# Swapping side chains on a minibinder for Cys-tRNA(Pro)/Cys-tRNA(Cys) deacylase

The target, a bacterial Cys-tRNA(Pro)/Cys-tRNA(Cys) deacylase: MTPAIDLLIKANIKHTIHEYQHEASAQAYGIEAATKLNLDTRLVFKTLVAKLDSGKLVVAIIPVEEKLNMKALAKVAGVKKAAMASSQEVERSTGYVLGGVSPLGQKRPLLTYIDTSAEQLDQLYVSGGKRGLDIELTPSALLKLTRAQFAPLIA

The starting minibinder, 84 residues long: SEERLKKMRENVEEFMKYTKDVKGPEIVKEYKAVKDPKERQKLFDAQVEDLFNNFLMLYSVNYTEDMKKEIKELIEKRLKELVS

This is the structural model for those sequences.
């Protein structure tokens, strides 16, 4: 059980748990998930933690094949610049290990943005809180549980 | 190809520029606070590995093993410049 799964069960949120055998050598973990689960990569989302120039941490949820646009993130967050948070910052704030970060059940409630590409999907996939574990749920359930907003976060 | 290598290097430069602009002062402060040369080197190595993994997650490109080696070397070089 991960904090993400515990949250879904407590909230009685409809979801499906997907497991796959992850490779220790894999480095693009979200793409590995899409490949191993035989999923359209447009349905699989990675959870990134960014640090704003104000020092604040925020969560960005974008498709696994896409690149987080730091200027777009900064614009929606109302700051000038953003960068990737360090692994130590991510682990302390979320309670997850880098490479297995779920947007669900994080230790601290961080401001969260979901790329607008998620809005039109029936279902999407995010990390379940460890490598080899993914959760399928609706975009509206994800939005509600994270208290996020949709925003254009990719080029 | 030359195009892929050029784009890779541009991506690393962009990534390190964002890192420097947002986290540069904090990184330098943390590095200089560690006085033991052996522990300072451990911190530096950990920071390089952290940035390398963040780069790969951010720039979801299937880089070759040779390209990944160069990415790590470029990150190492830029981080050394930052903390020097």
């Amino acid at each position: 059980m991960t904090p993400a799964i515990d949250l879904l069960i407590k909230a009685n949120i409809k979801h499906t748990i997907h497991e796959y055998q992850h490779e220790a050598s894999a480095q693009a973990y979200g793409i590995e998930a899409a490949t191993k689960l035989n999923l359209d990569t447009r349905l699989v989302f990675k959870t990134l933690v960014a640090k704003l120039d104000s020092g604040k941490l925020v969560v960005a949820i974008i498709p696994v094949e896409e690149k987080l646009n730091m200027k777009a993130l900064a614009k929606v967050a109302g700051v000038k610049k953003a960068a990737m948070a360090s692994s130590q910052e991510v682990e302390r704030s979320t309670g997850y290990v880098l490479g297995g970060v779920s947007p669900l059940g994080q230790k601290r409630p961080l401001l969260t943005y979901i790329d607008t590409s998620a809005e039109q999907l029936d279902q999407l996939y995010v990390s379940g809180g460890k490598r080899g574990l993914d959760i399928e749920l609706t975009p509206s359930a994800l939005l509600k549980l994270t208290r996020a907003q949709f925003a254009p976060l990719i080029a | 190809s030359e195009e892929r290598l050029k784009k890779m290097r541009e991506n690393v430069e962009e990534f390190m520029k964002y890192t420097k602009d947002v986290k540069g002062p904090e990184i330098v402060k943390e590095y200089k606070a560690v006085k033991d040369p052996k522990e300072r080197q451990k911190l530096f190595d950990a920071q390089v590995e952290d940035l390398f993994n963040n780069f790969l997650m951010l720039y979801s490109v299937n880089y070759t093993e040779d390209m990944k080696k160069e990415i790590k070397e470029l990150i190492e070089k830029r981080l050394k410049e930052l903390v020097s």

The site combined a hydrophobic patch (target Met70, Met84 and Leu98) with accessible backbone from Met84 to Ser87 and several lysines, at 46, 51, 67 and 81. The binder met it with its first two helices and the following loop.

All structures and binding outcomes here were computed, and none was measured. Each candidate was built on and compared with the best design so far, called the parent.

## N54Y and L58F

Given N54Y and L58F in helix 2, the candidate was expected to bind far more weakly than the parent. Binder Tyr54 traded asparagine's hydrogen bond to the target's Ala85 backbone for one to Val49 and reached Val90 and Leu98, while binder Phe58 kept leucine's packing partners. The two rings may have crowded the patch, though neither could be blamed separately.

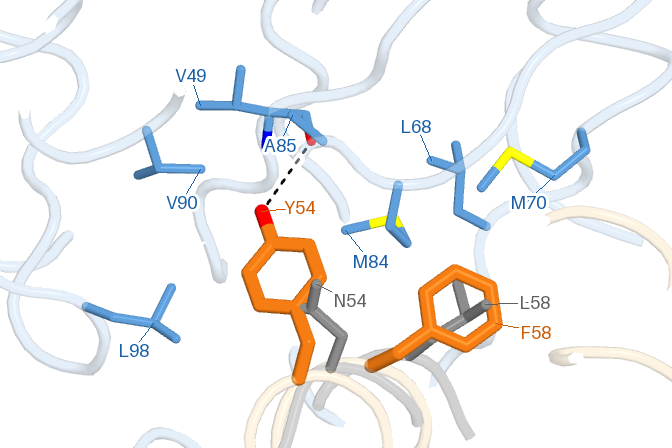
N54Y and L58F near target Val49, Met70, Met84 and Leu98, with old side chains gray, new ones orange and target residues blue. These views use one predicted model apiece and draw its polar contacts as dashes; some don't hold up in repeat predictions, and the text doesn't count them.

## T19I

With T19I in helix 1, binding dropped sharply, per the model. Threonine had only grazed target Ala83, and isoleucine found no lasting contact. Nearby, binder Val22 lost its packing against target Lys81, Ala82 and Ala83, suggesting that the larger side chain disturbed how the helix sat.

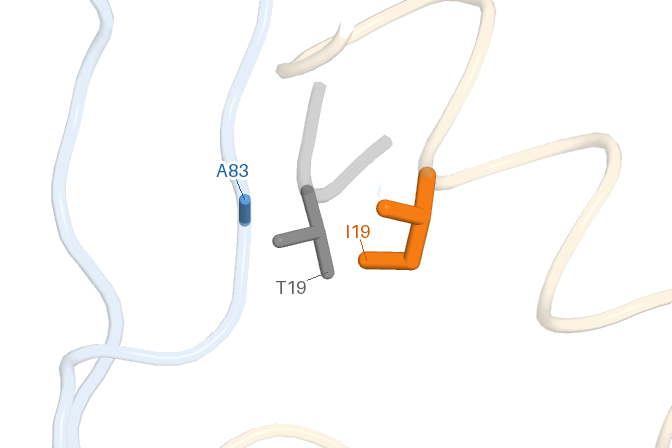
T19I beside target Ala83.

## D50H, F52S and L58Y

When D50H, F52S and L58Y were applied to helix 2, predicted binding went far down. Binder Asp50 had hydrogen-bonded to target Ser87, and binder Leu58 had covered target Met70 and Met84, while position 52 had no regular partner. The candidate could not be placed reliably, leaving the cause unresolved.

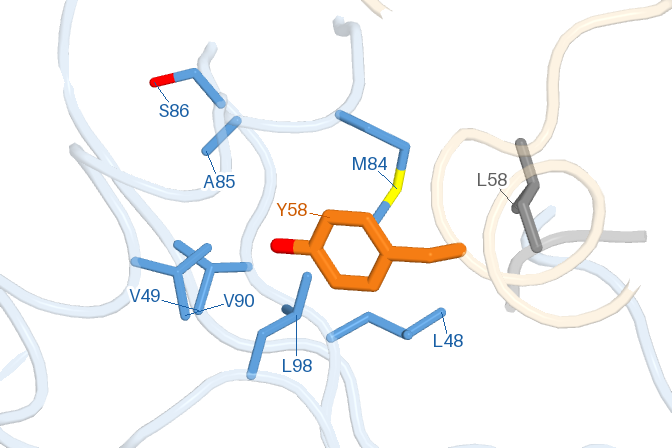
L58Y with target Leu48, Met84 and Leu98.

## N54F

N54F alone was expected to leave binding far short of the parent's. Phenylalanine cannot reproduce asparagine's side-chain hydrogen bond to the target's Ala85 backbone, and no dependable pose emerged. Together with the tyrosine candidate, this hinted that an aromatic ring was too bulky here.

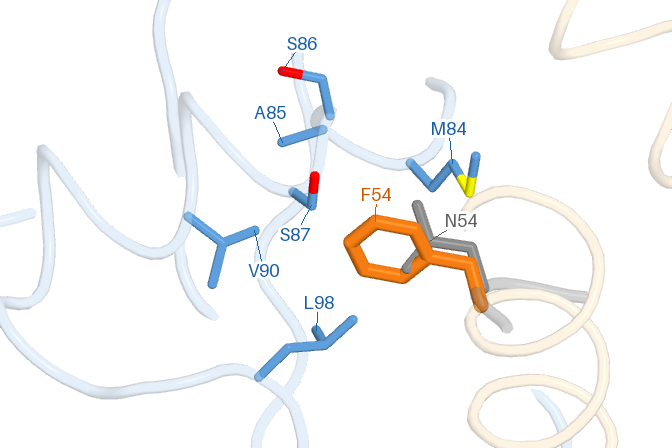
N54F near target Met84, Ala85 and Leu98.

## S60K

With S60K in the loop after helix 2, modelled binding held steady. Serine's hydrogen bonds to target Lys46 and the Val64 backbone gave way to lysine resting against target Glu65. Those bonds seemed replaceable, but the swap was not kept.

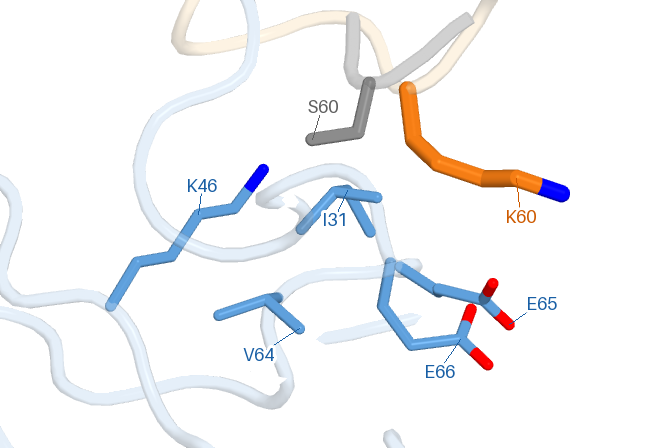
S60K among target Lys46, Val64 and Glu65.

## F52I, M57Q and L58E

Applying F52I, M57Q and L58E sent predicted binding steeply down, and the binder adopted a different pose. Its residue 57 left target Leu98 and hydrogen-bonded to the Val49 and Ala85 backbone. Binder Glu58 exchanged leucine's packing for salt bridges to target Lys46 and Lys67, while position 52 stayed out of contact. The new polar contacts apparently could not replace the original fit.

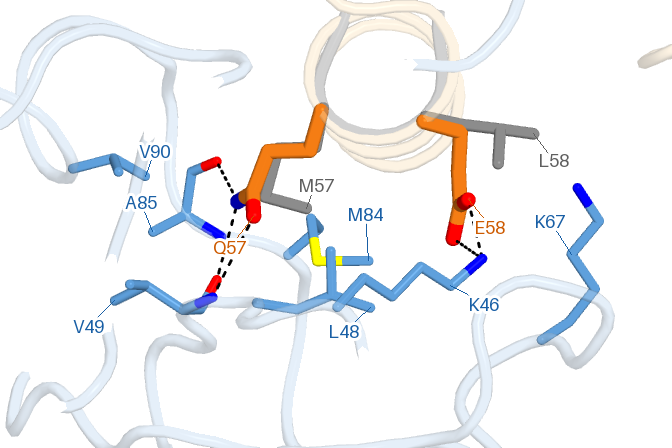
M57Q and L58E near target Lys46, Val49, Lys67 and Ala85, with the old binder laid onto the new pose.

## L56P and Y59L

Given L56P and Y59L, the candidate was expected to trail the parent badly. Binder Leu56 had leaned on target Gln27, and binder Tyr59 on target Lys67. No trustworthy pose showed the new contacts, but proline lacks the backbone hydrogen a helix needs and may have distorted helix 2.

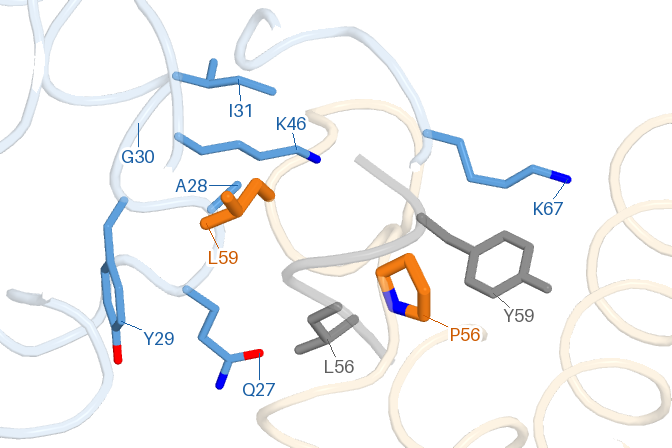
L56P and Y59L near target Gln27 and Lys67, with the candidate laid onto the parent's pose.

## D50Q

D50Q caused a large drop in binding, per the model. Aspartate had hydrogen-bonded to both the backbone and side chain of target Ser87. Glutamine is longer and uncharged, so it may have suited that arrangement poorly, although its placement was uncertain.

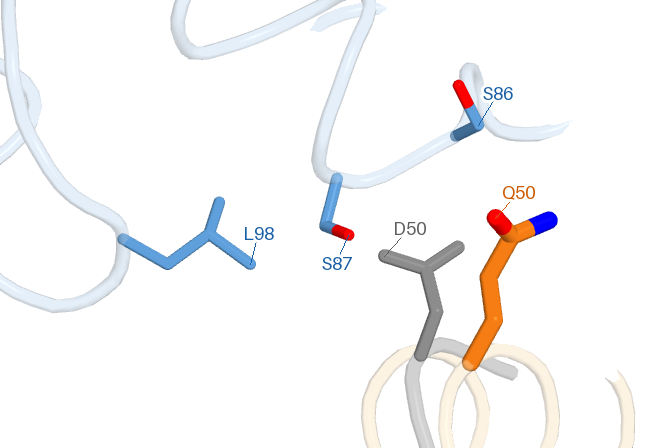
D50Q beside target Ser86 and Ser87.

## E26K

When E26K was applied to helix 1, predicted binding stayed flat. Glutamate had formed a salt bridge with target Lys51 while sitting near the like-charged Glu89. Lysine removed both interactions and brought its own charge close to Lys51. The bridge appeared dispensable, and the parent stayed.

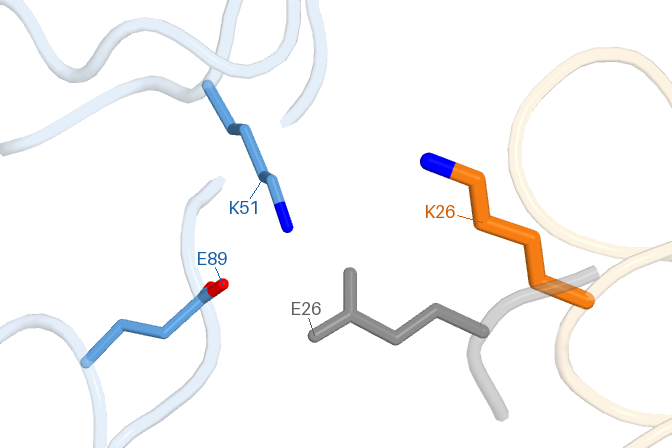
E26K with target Lys51 and Glu89.

## D50L

Given D50L, binding was expected to fall far below the parent's. Leucine's side chain cannot hydrogen-bond to target Ser87, and the complex had no convincing pose. This again suggested a need for aspartate's carboxylate.

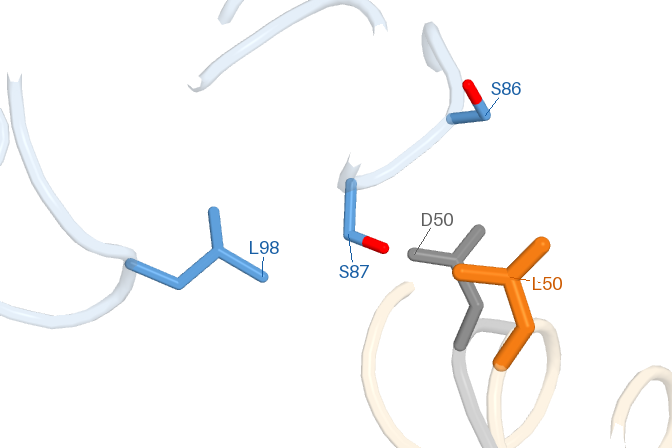
D50L near target Ser86, Ser87 and Leu98.

## E26D, E30K and D50E

With E26D, E30K and D50E, modelled binding dropped. Binder Asp26 kept the bridge to target Lys51, position 30 remained out of contact, and binder Glu50 preserved the hydrogen bonds to target Ser87. The contacts did not explain the loss, which was milder than in the earlier candidates that changed position 50.

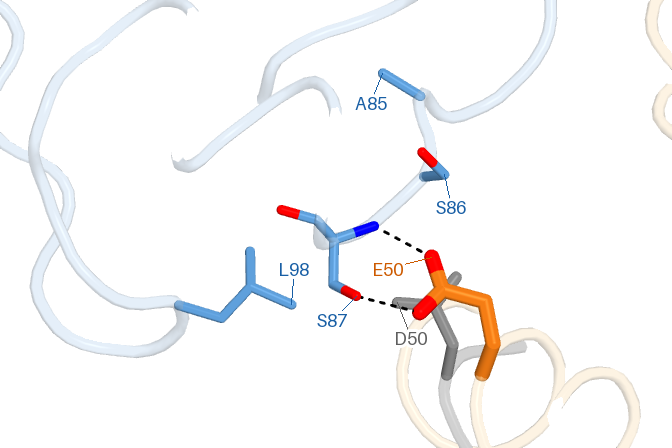
D50E alongside target Ala85, Ser86 and Ser87.

## N54L and L58K

Once N54L and L58K were applied, predicted binding went up. Binder Leu54 gave up the hydrogen bond to target Ala85 and nestled against Met84, Ala85 and Leu98. Binder Lys58 lost contact with target Lys67 and Leu68 but still lay across Met70 and Met84, and its backbone bonded to target Lys46.

Leucine plausibly matched the greasy patch without a ring's bulk, while lysine's hydrocarbon stem could stand in for the old leucine. The pair shared the credit and became part of the new parent.

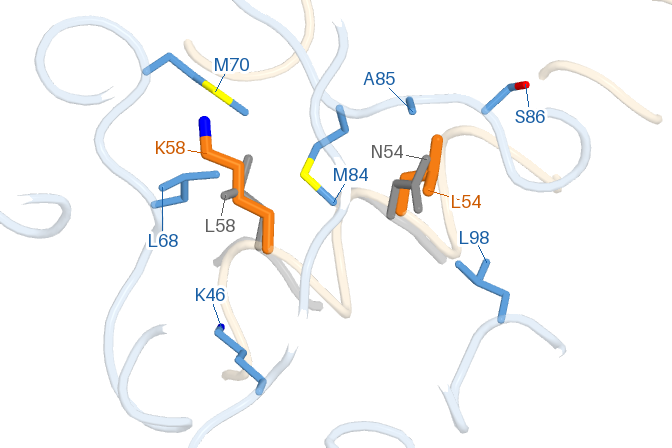
N54L and L58K with target Lys46, Met70, Met84 and Leu98.

## K23R

Given K23R in helix 1, the candidate was expected to surpass its parent. Arginine retained lysine's hydrogen bond to the target's Met84 backbone and added packing against Ser86, although binder Leu54 lost touch with target Ala85. The broad guanidinium group may have covered this stretch better. The swap was carried forward.

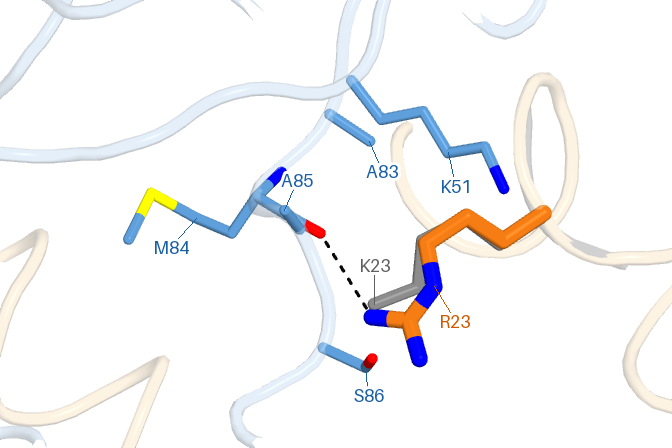
K23R beside target Met84 and Ser86.

## D21S, V22N and Y59F

With D21S, V22N and Y59F, binding fell steeply, per the model. Binder Ser21 offered target Lys81 a hydrogen bond in place of aspartate's salt bridge and packing. Binder Asn22 bonded to the target's Lys51 backbone, and binder Phe59 still touched target Lys67. Losing the charge pair or making valine's packing spot polar could each have been costly.

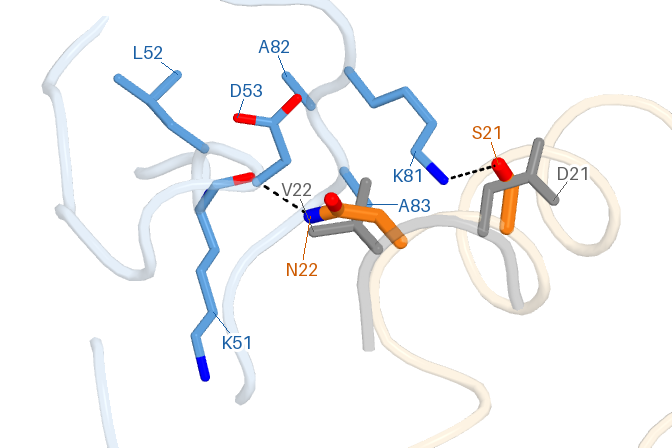
D21S and V22N near target Lys51, Asp53 and Lys81.

## Y18E, Y63N and E65A

Applying Y18E, Y63N and E65A raised predicted binding, and all three entered the parent. In helix 1, binder Glu18 rested on target Met70 as tyrosine had. Positions 63, in the loop, and 65, in helix 3, had no persistent contact before or after. An acid might suit this lysine-rich site, but the contacts left the gain unexplained.

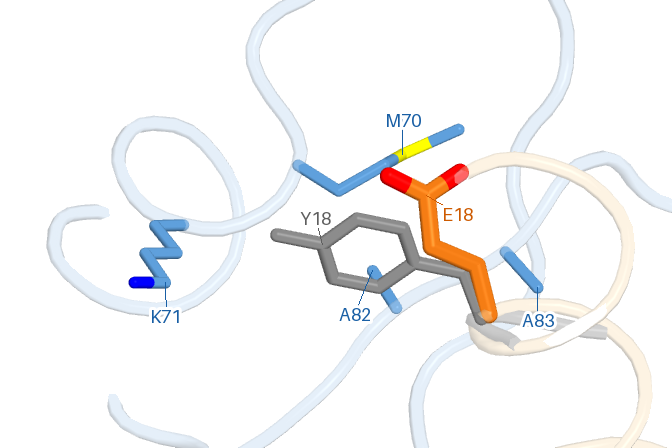
Y18E near target Met70 and Lys71.

## D50N, F52E and K68I

Given D50N, F52E and K68I, the candidate was expected to bind much more weakly, and its pose was uncertain. In the parent, Phe52 had brushed target Gln27, and helix 3's Lys68 had rested against it. Asparagine removed the charge facing target Ser87, fitting the earlier losses at position 50, though the other swaps may have contributed.

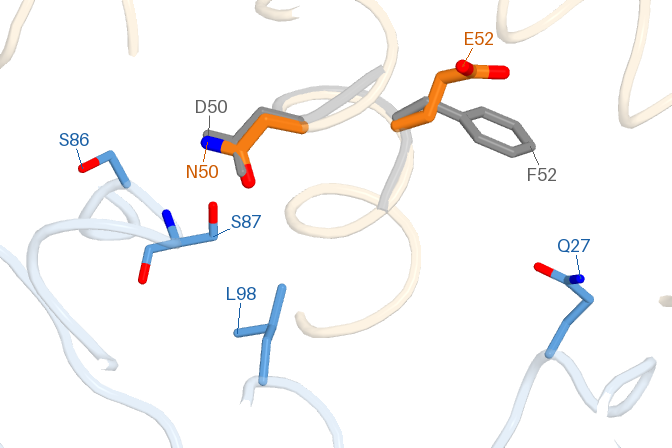
D50N and F52E near target Gln27 and Ser87, with the candidate laid onto the parent's pose.

## K68L

With K68L, modelled binding held level. Leucine touched target Gln27 as lysine had, suggesting that the charge mattered little. Gln27 also gained hydrogen bonds from binder Asn63 and lost contact with binder Leu56. The parent was retained.

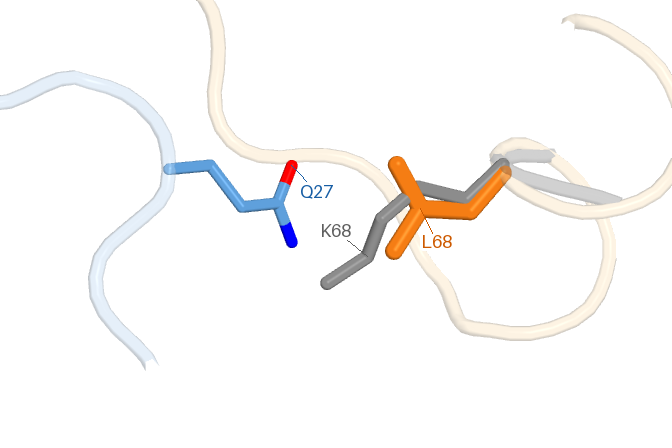
K68L beside target Gln27.

## R23K, L56R and K68I

When R23K, L56R and K68I were applied, predicted binding stayed about the same. Binder Lys23 kept its bond to the target's Met84 backbone but leaned on Lys51 instead of Ser86. Binder Arg56 left target Gln27 to hydrogen-bond with Tyr29, while binder Ile68 stayed against Gln27. That new bond and extra packing by binder Leu54 and Met57 may have offset the loss of Arg23. None of these swaps was kept.

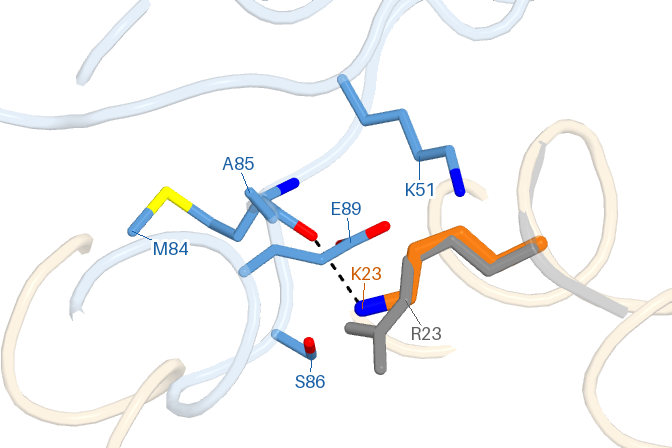
R23K with target Lys51, Met84 and Ser86.

## The final design and what the target wants

The best design carried Y18E, K23R, N54L, L58K, Y63N and E65A, and was predicted to bind far better than the start, with a confidently modelled interface.

Its sequence: SEERLKKMRENVEEFMKETKDVRGPEIVKEYKAVKDPKERQKLFDAQVEDLFNLFLMKYSVNNTADMKKEIKELIEKRLKELVS

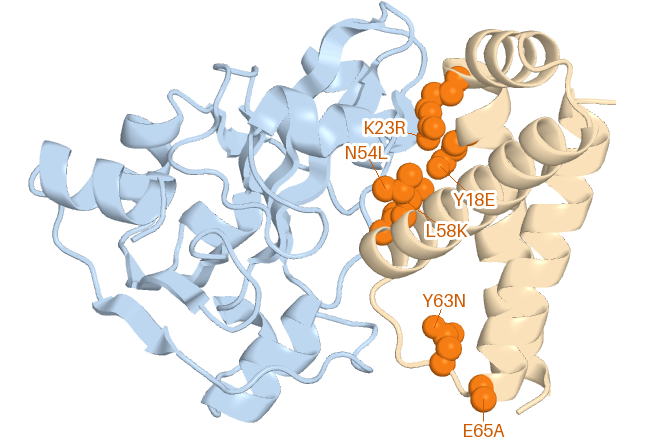
The final complex, with the target pale blue, the binder pale orange and side chains changed from the start as orange spheres.

The predictions favored covering target Met70, Met84 and Leu98 with flexible, nonaromatic side chains from helix 2: leucine at 54 paired with lysine at 58, alongside methionine at 57. They also favored aspartate at binder position 50, hydrogen-bonded to target Ser87, since every candidate that replaced it lost ground.

In helix 1, they preferred arginine at 23 against the target's Met84 backbone, and threonine over isoleucine at 19. Keeping binder Asp21 and Val22 against the target's Lys81 strand, and placing glutamate at 18, had support only from grouped swaps. Binder positions 26, 60 and 68 each tolerated a change in charge.

The predictions argued against an aromatic ring at 54, an uncharged residue at 50 and, less certainly, a ring or acid at 58 or a proline within helix 2.